The surface that this nanobody covered was mostly a face of β-strands, with exposed hydrophobic side chains among polar and charged ones, together with neighbouring loops. It belonged to a lipid/polyisoprenoid-binding YceI-like domain-containing protein from Moritella.

Target sequence: MKKTLLLSLALLSFQSFATEKFNLTTDFSSISFATIKKQYVVEPATMSGLTGSLDEQGRFAVIAPVANIDTGVSVRNERLNSLFFNTTENPVIMVSGQFDLASLTQPISKMIVPAEVSFYGNKKTFNFPVIITKTANAIIVSSYAPVIITASDFAIPAVNLTKLAATVGGLALSDAVPVNINLVFKK

Starting nanobody: QVQLQESGGGLVQPGGSLRLSCAASGFTLGDDAMSWVRQAPGEGREWVSSIFPSGGRTYYDDSVKGRFTIARDNVKNTLYLLMDSLKSDDTAVYYCTTTVPVGGGSRSRNVWGQGTQVTVSS

In silico complex, binder last:
Amino acid sequence: MKKTLLLSLALLSFQSFATEKFNLTTDFSSISFATIKKQYVVEPATMSGLTGSLDEQGRFAVIAPVANIDTGVSVRNERLNSLFFNTTENPVIMVSGQFDLASLTQPISKMIVPAEVSFYGNKKTFNFPVIITKTANAIIVSSYAPVIITASDFAIPAVNLTKLAATVGGLALSDAVPVNINLVFKK
Amino acid sequence: QVQLQESGGGLVQPGGSLRLSCAASGFTLGDDAMSWVRQAPGEGREWVSSIFPSGGRTYYDDSVKGRFTIARDNVKNTLYLLMDSLKSDDTAVYYCTTTVPVGGGSRSRNVWGQGTQVTVSS
């Protein structure tokens, strides 16, 4: 067994460079959402710095560093990270799943893609309604409807939202946000 | 007790190499994604690399791609980060992390190691 284990370890070192087919293009990819306060004040935000891949079997992953949230207001970014998301303990959102890539026989397809989202130590599957555009060198995935994601989906403590609300005078903040994606995977 | 313990850090010259290890005890690796995360002085925690359970697919931050390799040995219950071509910007405390189930429910929590210091002298 020791020879086989050593060989397996060496093979793992070399194999890590050979398996990815389409890589997420960070500059063209983002997640967009909005926060809602007082039931009608909508504050948009984006999450950038995404990385990921999509392979020949249709397996995908997207990693979103939480520190890359941008609300357009730097103090709000800091408050979201420190008070709501607790990014010291929860620095990344990971998204993964699989769809039948071979079934994409048309240049443009409309489908619902299930994806497992891991955040705050918890996992949940959401169904993403997307348009998939296939070109010779790229696969582009765009939301055609938002997905509503809540703090309770990841068991984020209710006190985190209370702490965030205190920084804005105790205003009511929604724990539910609409989420849209725009992802570009290139060869 | 569920625990992660990093080792293998140290002082190295620019262009040098290190291998970090993360030994798991009290649970078995392989059921969830595992990650390396680093923190430079005065900075927040920065995601470095992850390995997924299905197919062993690996992902890297752009700043380390092509220089770092993440690997998992389920027999030794250990995660590795092989770091080559080290730069001064790689100086940080390196942590490993994963998720584990809690109690008898369906909830999970993050587990973090204590970290290992990597210092690349300029």

All structures and outcomes here came from a structural model, and remain plausible predictions untested by experiment. Numbering is sequential along each chain and follows no antibody scheme. Each variant was made from the best design so far, the incumbent, and compared with it.

The first mutation was Y to R at position 59 of the binder, in CDR2. The tyrosine lay against target G52, S53, A61 and I63 and hydrogen-bonded to S53. The result was a large predicted loss, and the model could no longer place the nanobody reliably. A flexible, charged chain was probably a poor substitute for a flat ring on this largely nonpolar patch.

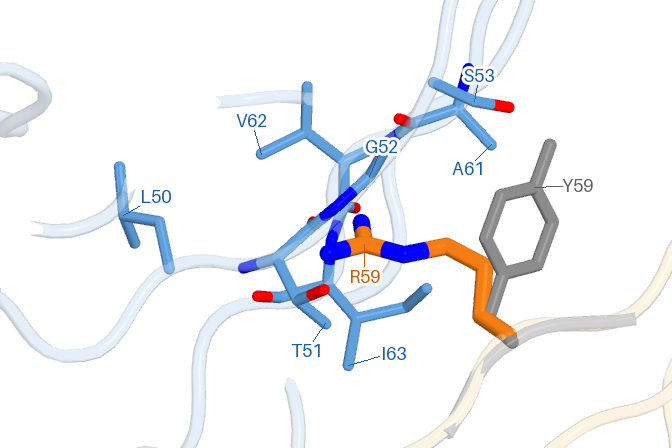
Y to R at position 59, overlaid on the earlier pose near target G52, S53, A61 and I63, with the old side chain gray, the new one orange and target residues blue. The close-ups each come from a single predicted structure, whose polar contacts are dashed; a bond that most other predictions lack is treated as absent in the text.

Also in CDR2, F to A at position 52 replaced a ring that rested on target A61, M94 and S96. This was predicted to diminish binding sharply. No dependable arrangement emerged, presumably because a methyl group could not cover the same hydrophobic surface.

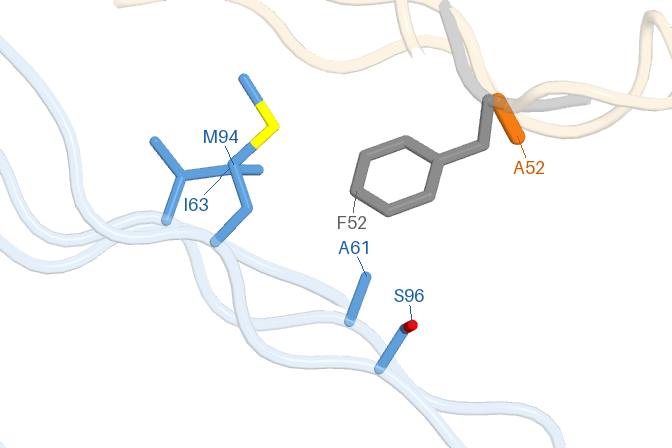
F to A at position 52, overlaid on the earlier pose beside target A61, I63, M94 and S96.

G to Y at position 55 altered a CDR2 glycine that only grazed target R59. The variant was superior by the score and became the incumbent. The tyrosine leaned on R59, and the gain plausibly came from giving that long side chain an aromatic face to lie against.

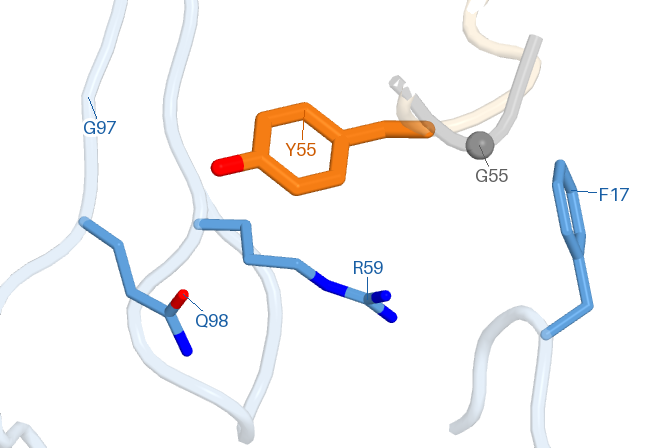
G to Y at position 55, with target F17, R59, G97 and Q98.

In CDR1, D to I at position 32 replaced the salt-bridge partner of target K123. By the model, this variant was far less likely to bind, and its placement was uncertain. Putting a branched, hydrophobic group at a polar site may have mattered as much as losing the charge.

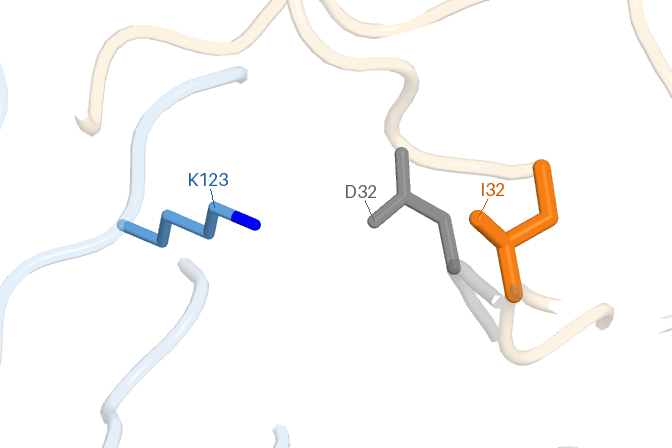
D to I at position 32, with target K123.

S to M at position 50 lengthened a CDR2 side chain that just reached target I63 and M94. It was predicted to be very harmful, leaving no convincing complex. Although methionine suits such neighbours chemically, there was probably too little room for it.

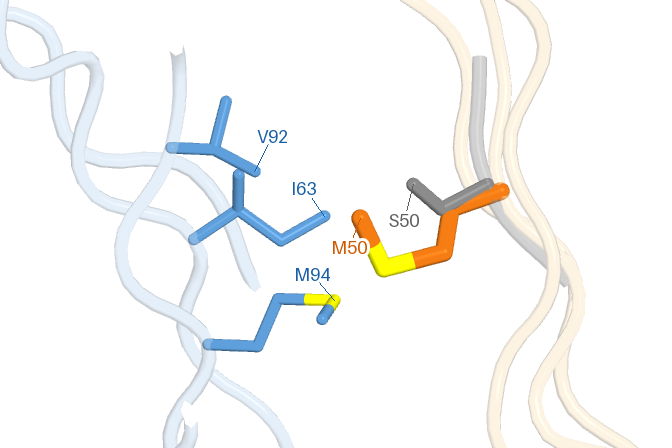
S to M at position 50, with target I63, V92 and M94.

The next variant combined D to E at position 32, Y to N at position 55 and S to E at position 108, in CDR3. The old residues had, respectively, paired with target K123, rested on R59 and hydrogen-bonded to the G121 backbone. The combination was far inferior by the score. With no trustworthy structure and three simultaneous mutations, the loss could not be assigned to any one.

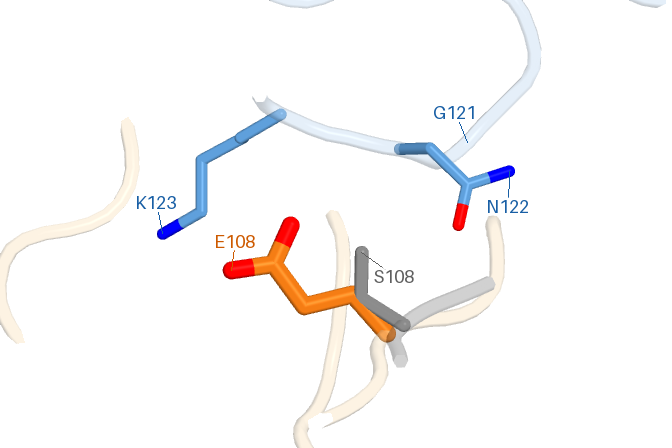
S to E at position 108, overlaid on the earlier pose near target G121, N122 and K123.

N to Q at position 110 extended a CDR3 amide that hydrogen-bonded to target N90 and to the backbones of E89 and G121. A large predicted loss followed. The glutamine made none of those bonds and merely brushed G121, suggesting that one extra methylene carried the amide out of register.

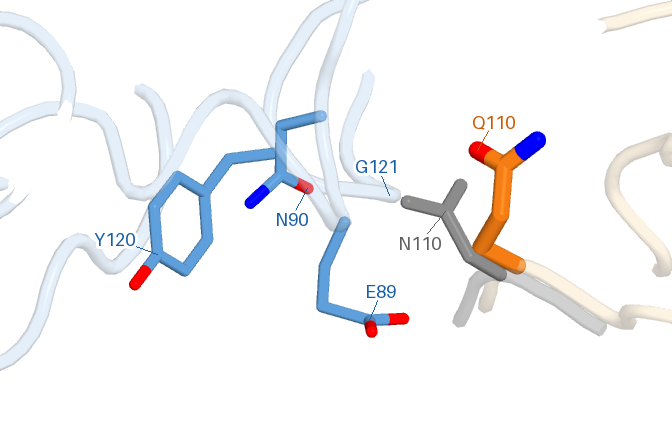
N to Q at position 110, with target E89, N90, Y120 and G121.

R to F at position 57 removed a CDR2 arginine that formed a salt bridge with target D55 but also sat near the positive K21 and R59. The mutation was predicted to boost binding and joined Y55 in the incumbent. The ring contacted target K21, D55, R59 and F60. Relief of charge repulsion, perhaps aided by this packing, seemed to outweigh the lost salt bridge.

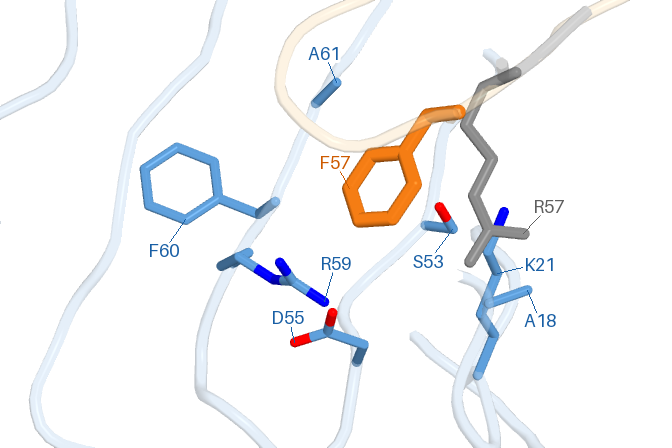
R to F at position 57, with target residues including K21, D55, R59 and F60.

N to H at position 110 replaced the asparagine, which in this incumbent bonded to target N90 and the E89 backbone. The model rated the variant much less likely to bind. Yet histidine kept both bonds and added packing and a backbone hydrogen bond at target G121, while binder W47 reached target P65. Elsewhere, binder T99 lost touch with target G121, and binder S108 with N122. The ring may have displaced parts of CDR3, but the contacts did not explain so large a loss.

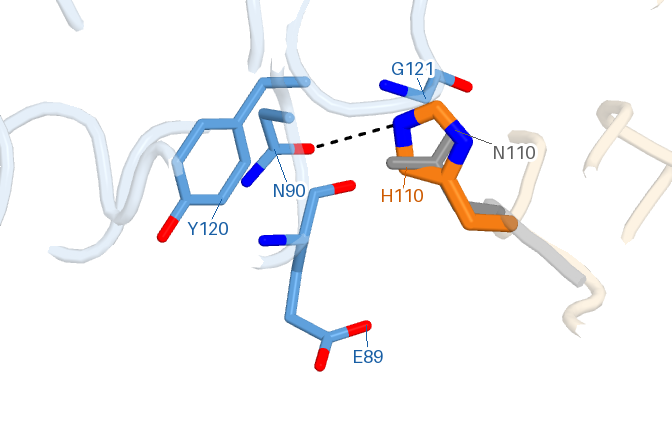
N to H at position 110, with target E89, N90, Y120 and G121.

S to D at position 50, Y to V at position 59 and T to N at position 99 came together. The serine had lightly touched target I63 and M94, the tyrosine had covered G52, S53, A61 and I63 while bonding to S53, and the CDR3 threonine had rested on G121. Predicted binding fell steeply, and the nanobody found no settled position. Both the missing ring and a charge beside hydrophobic residues were possible causes, though neither was isolated.

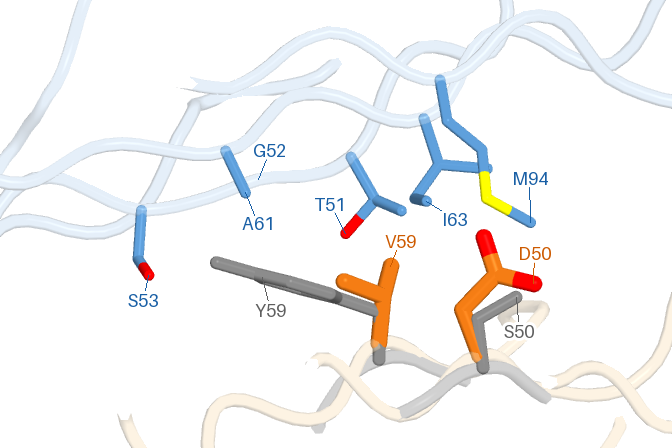
Y to V at position 59 and S to D at position 50, overlaid on the earlier pose near target S53, A61, I63 and M94.

F to D at position 57 put a short acid in place of the ring lying against target K21, D55, R59 and F60. This variant was inferior by the score. The aspartate formed a salt bridge with K21, which apparently did not repay the lost packing or the cost of holding a short, charged side chain near target D55.

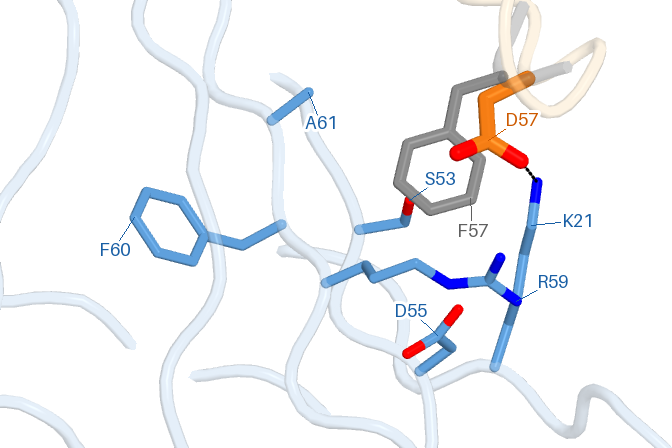
F to D at position 57, with target residues including K21, D55, R59 and F60.

Another variant carried D to N at position 32, T to R at position 99 and S to T at position 108. Beforehand, the aspartate paired with target K123, the threonine touched G121, and the serine made backbone-mediated hydrogen bonds with G121 and N122. The outcome was a predicted gain, and all three mutations passed into the incumbent.

Binder N32 had no persistent contact, so the salt bridge was dispensable in this setting. R99 hydrogen-bonded to target S118 and the backbones of F119, Y120 and N122, and lay against F119 and Y120. Binder T108 bonded to the G121 and N122 backbones. Nearby, binder S106 gained bonds to target N122 and K123, and binder R107 to N122, although binder V37 left target P91 and binder R109 lost its bond to G121. The richer CDR3 network was a likely source of the gain, but no single mutation could be credited.

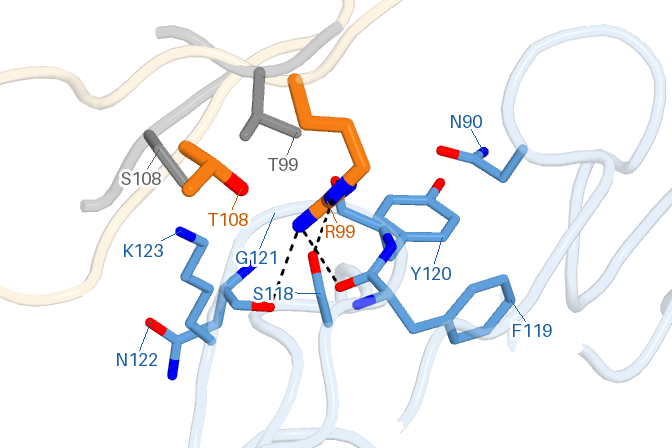
T to R at position 99 and S to T at position 108, with target N90 and S118 through K123.

F to E at position 57 replaced the phenylalanine, now resting on target D55 and R59. The mutation was predicted to be harmless but brought no gain, so F57 stayed. Glutamate held no lasting contact, while binder T108 picked up target K123. The ring thus appeared unnecessary here, and its earlier benefit may have come mainly from removing arginine. The contacts did not explain why glutamate fared better than aspartate, which had been tried in a different incumbent.

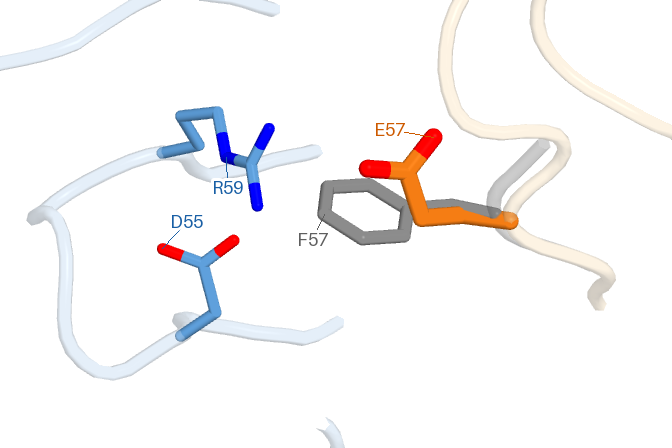
F to E at position 57, with target D55 and R59.

T to Y at position 108 enlarged a residue bonded to the backbones of target G121 and N122. By the score the two designs were about level, and the incumbent kept threonine. Tyrosine bonded to the backbones of target F119, Y120 and G121 and touched F119, G121, N122 and K123. However, binder R107 lost its contacts with target N122 and A155, and binder R99 exchanged some partners, so gains and losses may have cancelled.

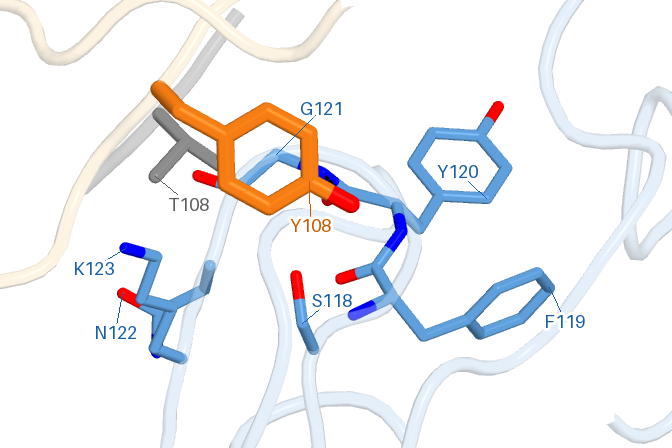
T to Y at position 108, with target S118 through K123.

S to G at position 35, in CDR1, was combined with S to M at position 50 and N to T at position 110. Both serines had skimmed target M94, S50 also reached I63, and the asparagine had bonded to N90 and the E89 backbone. The set was predicted to be severely harmful and gave no reliable complex. Methionine at position 50 had already caused a large predicted loss alone, though the other mutations may have contributed.

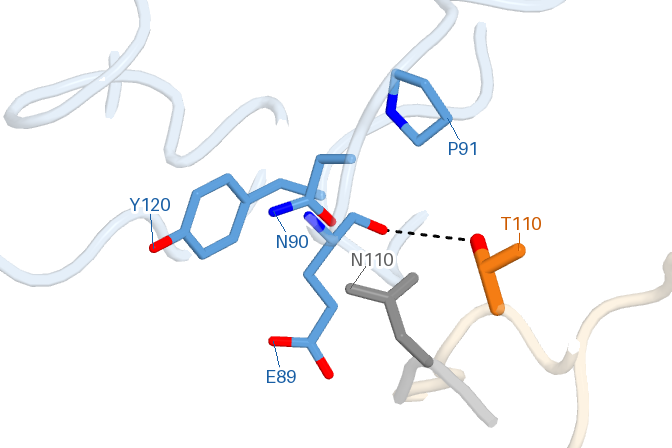
N to T at position 110, with target E89, N90, P91 and Y120.

The best design overall therefore carried N32, Y55, F57, R99 and T108. It was far superior to the start by the score, and its interface was modelled with confidence.

Final nanobody: QVQLQESGGGLVQPGGSLRLSCAASGFTLGDNAMSWVRQAPGEGREWVSSIFPSYGFTYYDDSVKGRFTIARDNVKNTLYLLMDSLKSDDTAVYYCTTRVPVGGGSRTRNVWGQGTQVTVSS

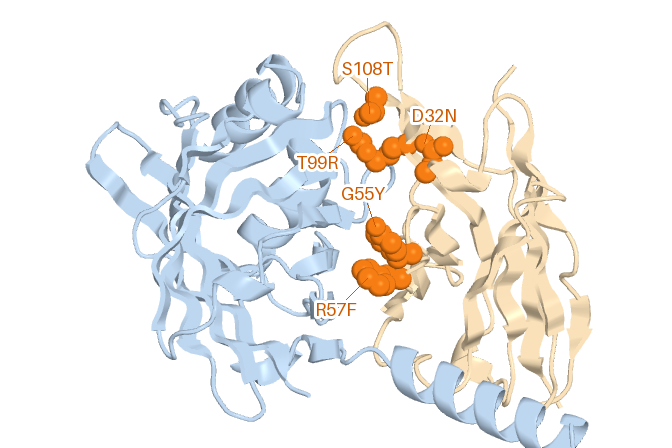
The final complex, with the target pale blue, the binder pale orange and side chains that differ from the start as orange spheres.

Against this target, the predictions favored aromatic cover for the strand face: binder F52 over target A61, I63, M94 and S96, and binder Y59 over T51 through S53, A61 and I63. Framework residues, never varied, added further contacts, with W47 on target T51, I63 and V92, R45 on T88 and E89, and W112 on E89 and P91. Beside target R59, the predictions favored tyrosine at binder position 55, and phenylalanine or glutamate at 57.

In CDR3 they favored well-placed hydrogen bonds, many to the target's backbone: asparagine at 110 for target E89 and N90, and arginine at 99 with threonine at 108, introduced alongside N32, for target S118 through N122. They argued against removing the rings at 52 or 59, methionine in place of the small serine at 50, isoleucine at 32, arginine or aspartate at 57, and even close substitutes for N110.